# Fitting a nanobody to a TusA family sulfurtransferase

A cysteine on one of the target's strands, with a methionine and isoleucines nearby, marks a hydrophobic patch bordered by charged residues. The target is a sulfurtransferase TusA family protein, and the binder is a 122-residue nanobody.

Target sequence: MHPEADRIIDAVGLYCPEPVLKLAEAFKTMESGRTLMITADDPGSLEDIPAWCRRTGNELVSIEEKDSIICAIIRKTSK

Starting binder: QVQLVESGGGVVQAGGSLRLSCAASGSSWRVIIVAWYRQAPGNVRRLVAAIVIAFGLTNYEDSVRGRFTISRDNAENTVSLQMNSLKPEDTAIYYCNVKTKIRGSRVPYESWGQGTQVTVSS

Backbone model:
Amino acid sequence: MHPEADRIIDAVGLYCPEPVLKLAEAFKTMESGRTLMITADDPGSLEDIPAWCRRTGNELVSIEEKDSIICAIIRKTSK
Amino acid sequence: QVQLVESGGGVVQAGGSLRLSCAASGSSWRVIIVAWYRQAPGNVRRLVAAIVIAFGLTNYEDSVRGRFTISRDNAENTVSLQMNSLKPEDTAIYYCNVKTKIRGSRVPYESWGQGTQVTVSS
Repeated sequence: MHPEADRIIDAVGLYCPEPVLKLAEAFKTMESGRTLMITADDPGSLEDIPAWCRRTGNELVSIEEKDSIICAIIRKTSK
Repeated sequence: QVQLVESGGGVVQAGGSLRLSCAASGSSWRVIIVAWYRQAPGNVRRLVAAIVIAFGLTNYEDSVRGRFTISRDNAENTVSLQMNSLKPEDTAIYYCNVKTKIRGSRVPYESWGQGTQVTVSS
């Protein structure tokens, strides 16, 4: 069984702050309630993505690191 | 460099099924994301489905969600796209796309297959 999200963006190879900037840009056009998956390999993303979710009021559904790849799923809230 | 072999395309009647396969081979790299794109005549190439290999996490274009399934067969080192309930609008050239990392490098490498035609007749 494979989990899924409504959109995927890829930030592997990008350095802080670029993964969060890419996430923010994608969210400008997302409908409330939809989910986005972001992949990254900059270890700062483990702290930066949750912090961004808190600042913007979006829900961090999950964040995991495996094989030096970070994958986070974020839901856009109505805020 | 990643060597890609695609297979499984063809002609099928509406309501039918096809299974596309993409095998990636080579040494010294790790596959990160495998995706299927399609391009209909006169249109741009668009994402159909993707899988993030390390997590098994998937993404689908809305129009294929529930009908198409992307999966990995670790035993054969292949990624497949099972396409069910096919419609004439699914007619397109389907391309396998692979993003890899070479050991010791942050810069990912992207490879495309040559494409396989899928034709769905009504």

All structures and binding changes here are computed, and none is confirmed by measurement. Numbering runs sequentially along each chain rather than by an antibody scheme. Each trial makes one swap in the current lead, initially the starting binder, and is compared with it.

## Phe55Lys

Does predicted binding get better or worse with Phe55Lys? Worse, most likely. This CDR2 phenylalanine rests against the target's Glu64, Glu65, Lys66, Ile69 and Cys71, and with lysine no reliable binding pose emerges. Despite the nearby glutamates, a broad nonpolar ring seems more useful than a positive charge.

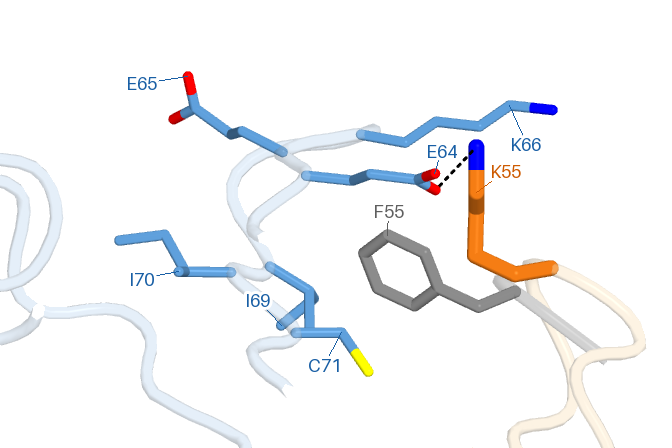
Phe55Lys beside target Glu64, Lys66, Ile69 and Cys71, with the old side chain gray, the new one orange and target residues blue. Only one of the repeated predictions is pictured each time, with dashes for its possible hydrogen bonds; only those that persist from model to model count as bonds in the text.

## Asn59Lys

What's the likely effect of Asn59Lys? A predicted loss in binding. Asn59 in CDR2 hydrogen-bonds to the backbone of target Ala5 and Asp6 and touches Arg7 and Ile8. The lysine variant has no dependable pose, perhaps because its long side chain cannot replace a short amide's bonds.

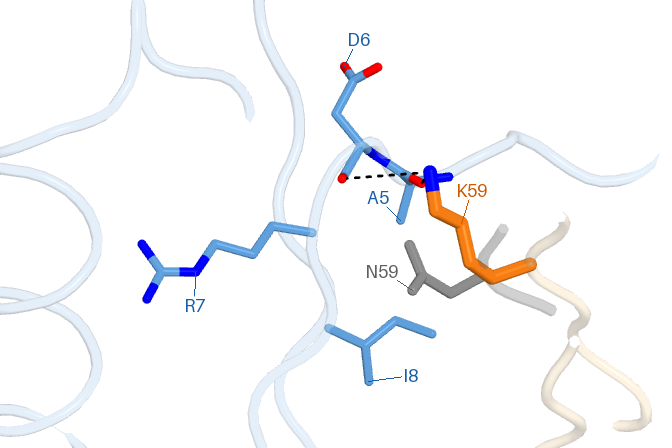
Asn59Lys with target Ala5, Asp6, Arg7 and Ile8.

## Ala54Trp

Should Ala54Trp be considered a gain-of-binding variant? No, it is predicted to lose binding. Ala54 in CDR2 makes a backbone hydrogen bond to target Lys66. With tryptophan the placement of the binder becomes uncertain, suggesting that the ring is too bulky here.

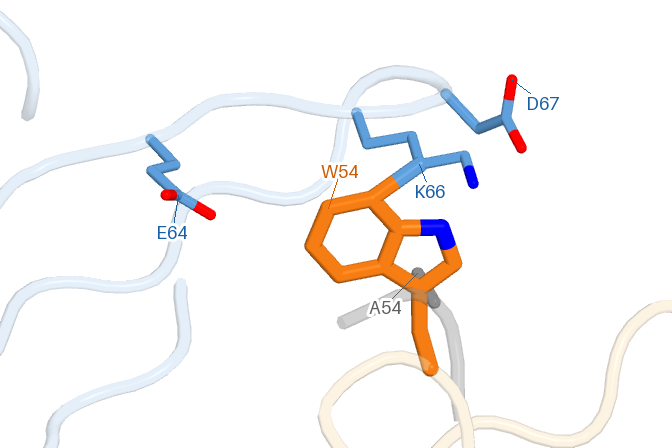
Ala54Trp near target Glu64, Lys66 and Asp67.

## Leu57Trp

What happens to affinity when Leu57Trp is introduced? Predicted affinity rises sharply. Leucine at this CDR2 position touches target Pro3 and Met37. Tryptophan keeps both and reaches Glu64, Cys71, Ala72 and Ile73, apparently covering hydrophobic surface that leucine leaves open. Binder Ile33 and Ala50 also gain contacts, and this variant becomes the current lead.

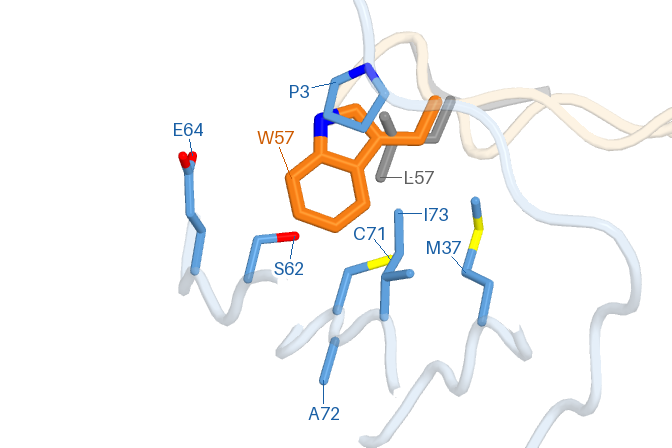
Leu57Trp with target Pro3, Met37, Glu64, Cys71 and Ile73.

## Gly56Thr

Is modelled binding better or worse with Gly56Thr? Much worse, most likely. Either residue only grazes target His2, but the CDR2 neighbours Phe55 and Thr58 lose backbone hydrogen bonds to target His2 and Ala5. The loop may need a backbone shape that glycine adopts most easily.

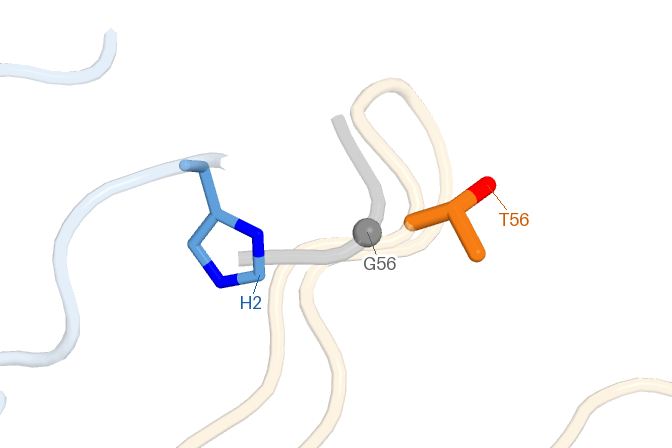
Gly56Thr beside target His2.

## Lys99Tyr

What is Lys99Tyr likely to do? A large loss in binding is predicted. Lys99 in CDR3 forms a salt bridge with target Asp10, while the tyrosine variant finds no convincing pose. Losing that charge pair is a plausible cause, though the ring's bulk could contribute.

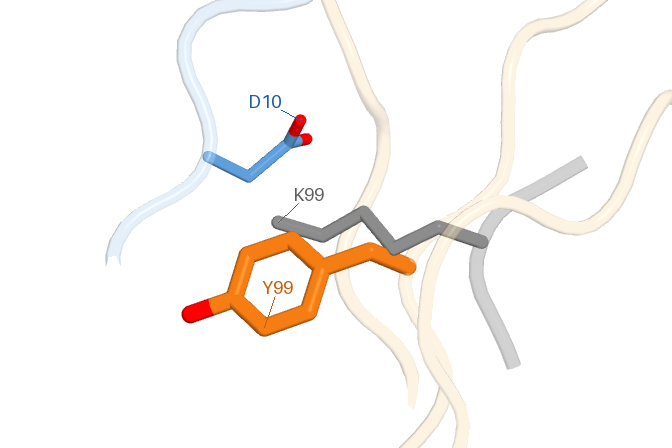
Lys99Tyr with target Asp10.

## Ala54Leu

Does Ala54Leu count as a gain-of-binding variant? Yes, it is predicted to gain binding. Alanine's backbone bond to target Lys66 gives way to leucine packing against Lys66, Asp67 and Ile69. A medium aliphatic side chain seems to fit where tryptophan does not. The current lead now carries Ala54Leu + Leu57Trp.

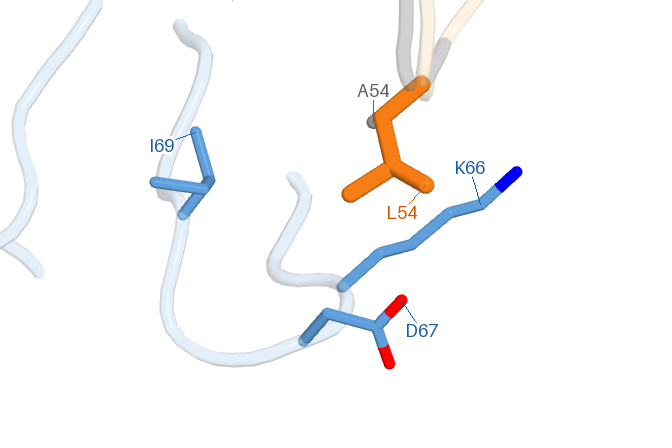
Ala54Leu against target Lys66, Asp67 and Ile69.

## Ile102Val

How does affinity respond to Ile102Val? Predicted affinity holds steady. Neither residue at this CDR3 position makes lasting contact with the target, so removing one carbon probably matters little. The swap is not kept.

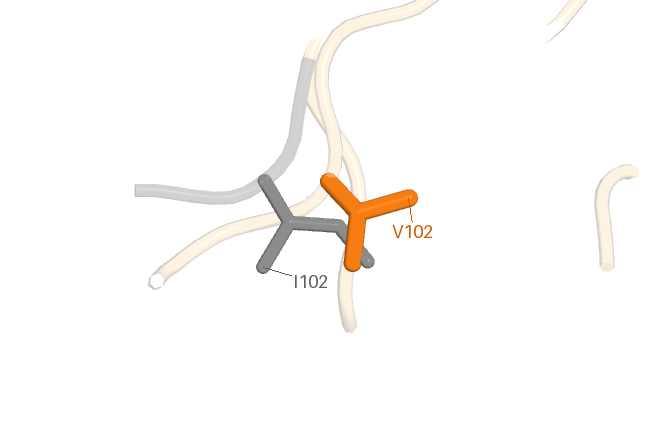
Ile102Val, with no target residue close enough to be drawn.

## Ile32Leu

Does Ile32Leu make predicted binding better or worse? Worse, most likely. Ile32 in CDR1 touches target Ile69. Leucine keeps that contact and adds Val12, but binder Ile33 loses target Thr39. Moving the side chain's branch may unsettle its neighbour.

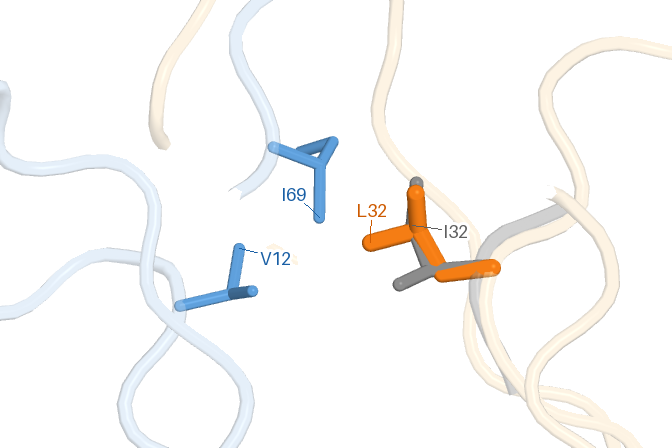
Ile32Leu with target Val12 and Ile69.

## Ile33Lys

What's the likely effect of Ile33Lys? A large predicted loss in binding. Ile33 in CDR1 lies against target Ile8, Asp10 and Thr39. Lysine only brushes the first two, forms no salt bridge with Asp10, and the contacts of binder Val52 rearrange. Compact nonpolar packing appears to matter more than charge here.

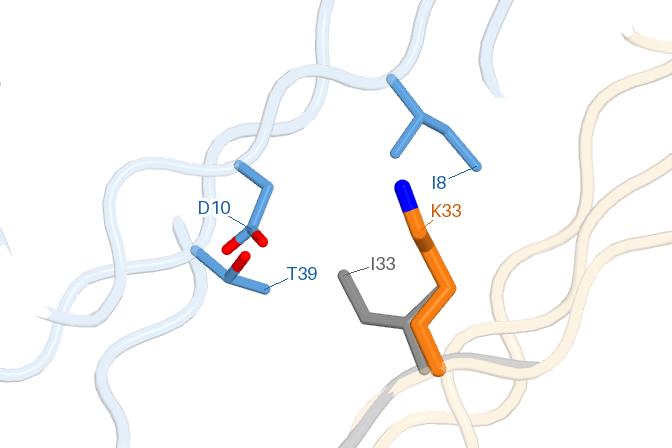
Ile33Lys with target Ile8, Asp10 and Thr39.

## Gly56Asn

Should Gly56Asn be considered a gain-of-binding variant? No, it is predicted to lose a great deal of binding. Asparagine touches target His2 more fully than glycine does, so the contacts do not explain the loss. Together with the threonine result, it suggests that this spot has little tolerance for a side chain.

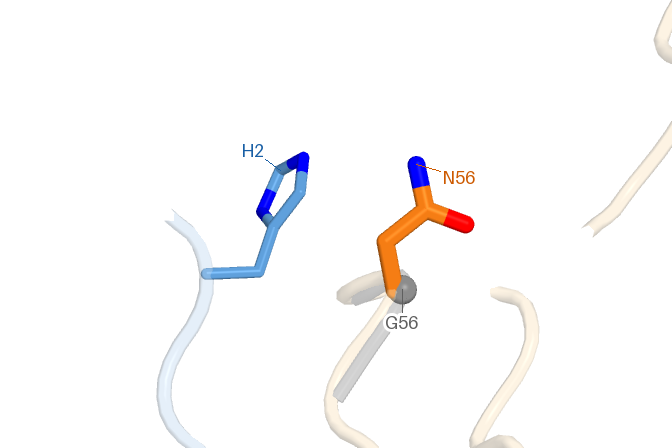
Gly56Asn beside target His2.

## Val52Thr

What happens to affinity with Val52Thr? Predicted affinity falls. Val52 in CDR2 touches target Thr39 and Cys71, whereas threonine touches Met37 instead, and several surrounding contacts shift. The two are similar in size, so placing a hydroxyl in a largely nonpolar spot is the probable cost.

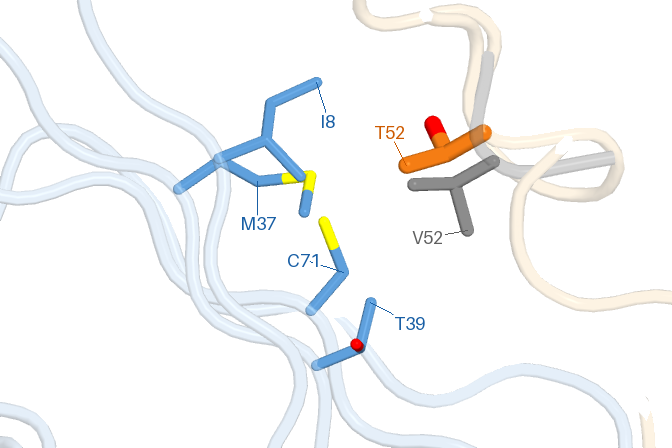
Val52Thr among target Ile8, Met37, Thr39 and Cys71.

## Leu54Phe

Is binding expected to get better or worse with Leu54Phe? Much worse, most likely. Phenylalanine keeps target Ile69 and restores the backbone bond to Lys66, but gives up leucine's packing on Lys66 and Asp67. As with tryptophan, an aromatic ring seems a poor fit.

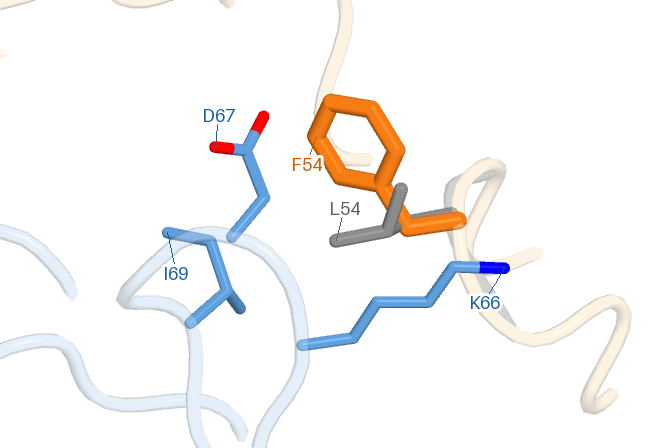
Leu54Phe with target Lys66, Asp67 and Ile69.

## Arg30Ile

What is the likely result of Arg30Ile? A predicted gain in binding. Arg30 in CDR1 makes a salt bridge and a hydrogen bond with target Asp67, which isoleucine hardly reaches. However, binder Ile32 gains target Val12 and Thr39, and binder Val52 gains Met37, so the benefit may come from neighbours settling closer. The swap joins the current lead.

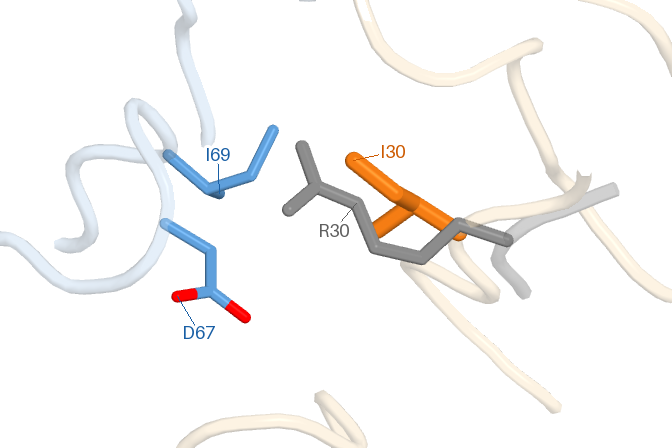
Arg30Ile near target Asp67 and Ile69.

## Ile33Met

Is Ile33Met a gain-of-binding variant? No, it is predicted to lose binding. Of isoleucine's target partners, methionine keeps Ile8 and drops Asp10 and Thr39. Lysine is also long and unbranched, so the two results suggest that shape matters as well as hydrophobicity.

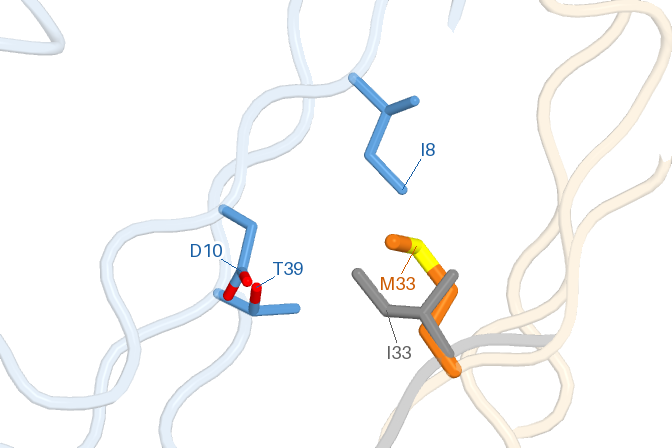
Ile33Met with target Ile8, Asp10 and Thr39.

## Arg106Pro

What happens to affinity when Arg106Pro is introduced? Predicted affinity falls. Arg106 in CDR3 forms a salt bridge with target Asp41, hydrogen-bonds to the Leu14 backbone and lies against Tyr15 and Asp42. Proline only skims Gly13 and Tyr15, presumably lacking the reach and charge to engage these loops.

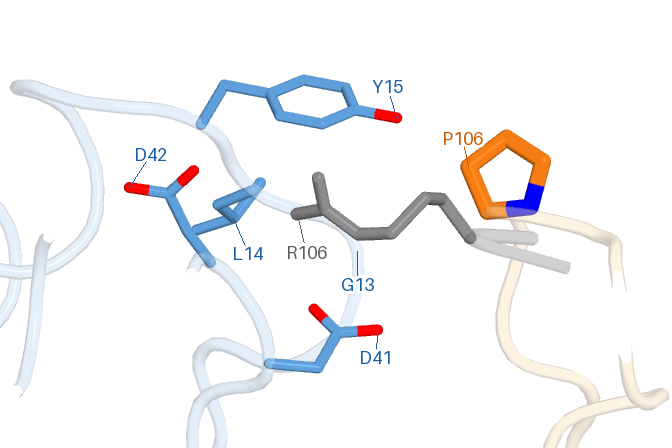
Arg106Pro with target Gly13, Leu14, Tyr15, Asp41 and Asp42.

## Ile30Leu

Does predicted binding get better or worse with Ile30Leu? Most likely neither. Leucine trades a faint contact with target Asp67 for packing on Ile69, while binder Ile32 and Lys101 each lose a contact. These changes may cancel, and the current lead keeps isoleucine.

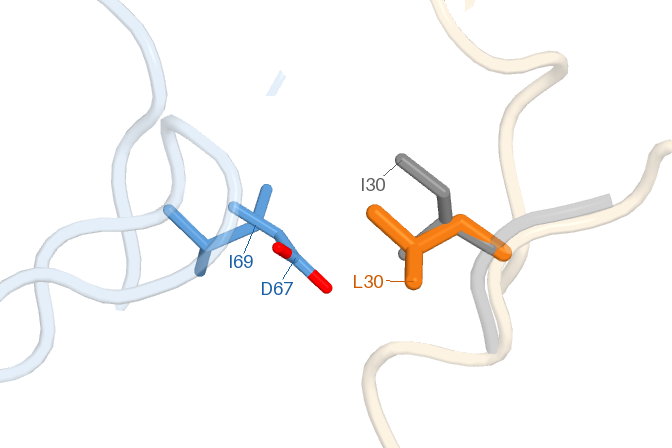
Ile30Leu near target Asp67 and Ile69.

## Val52Ile

What's the likely effect of Val52Ile? A predicted loss in binding. Isoleucine retains valine's contacts with target Met37, Thr39 and Cys71 and adds Ile8. The contacts alone do not account for the loss, though the extra carbon may crowd a snug space.

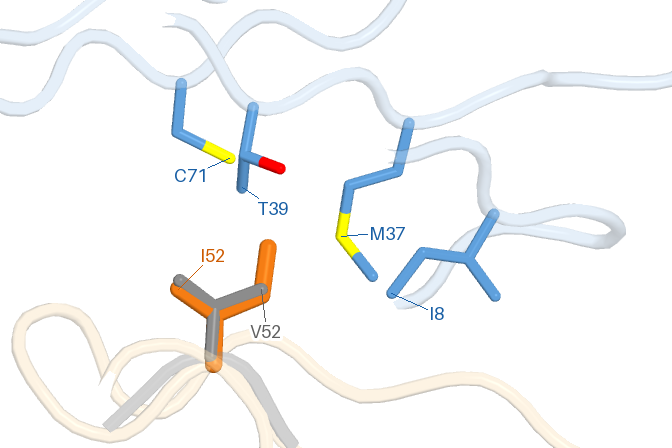
Val52Ile among target Ile8, Met37, Thr39 and Cys71.

## Trp57Leu

Should Trp57Leu be considered a gain-of-binding variant? No, it is predicted to lose binding. Leucine still touches target Pro3, Met37, Cys71 and Ile73, but loses Ser62, Glu64 and Ala72. The larger ring appears to remain useful alongside the later swaps.

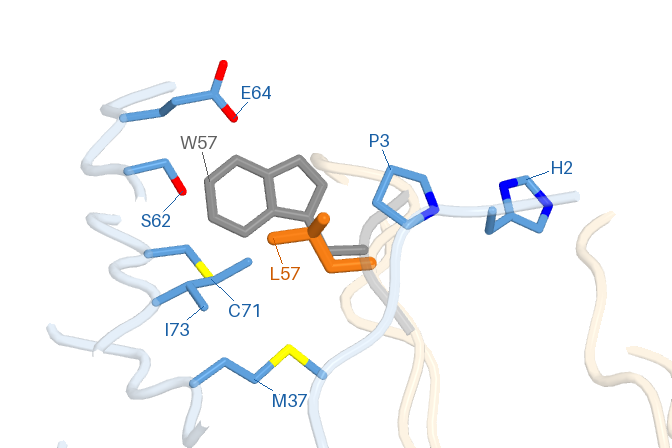
Trp57Leu with target Pro3, Met37, Ser62, Glu64, Cys71 and Ile73.

## The resulting binder

The best design carries Arg30Ile + Ala54Leu + Leu57Trp. It is predicted to bind far better than the starting binder, with a confidently modelled interface.

Final binder: QVQLVESGGGVVQAGGSLRLSCAASGSSWIVIIVAWYRQAPGNVRRLVAAIVILFGWTNYEDSVRGRFTISRDNAENTVSLQMNSLKPEDTAIYYCNVKTKIRGSRVPYESWGQGTQVTVSS

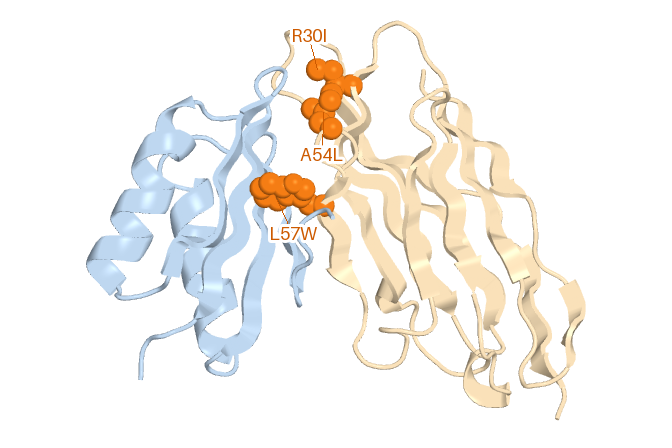
The final complex, with the target pale blue, the binder pale orange and the side chains that differ from the start as orange spheres.

## What this target wants

The predictions favor a closely fitted nonpolar CDR2 over the target's strands. Binder Trp57 covers target Met37, Cys71 and Ile73 and brings the largest predicted gain, while Phe55 and the aliphatic Leu54 lie against target Lys66 and Ile69. Binder position 52 does best with valine and 56 with glycine. In CDR1, isoleucine is preferred at 32 and 33, and either isoleucine or leucine suits 30.

Around this core, the predictions favor keeping three polar binder residues: Asn59 against the target's N-terminal backbone, Lys99 against Asp10, and Arg106 against Asp41. They disfavor aromatic rings at binder position 54, replacing Gly56, long unbranched side chains at 33, and lysine at 55 or 59. Extra contact alone is a poor guide, since Ile32Leu, Val52Ile and Gly56Asn each add some and all lower predicted binding.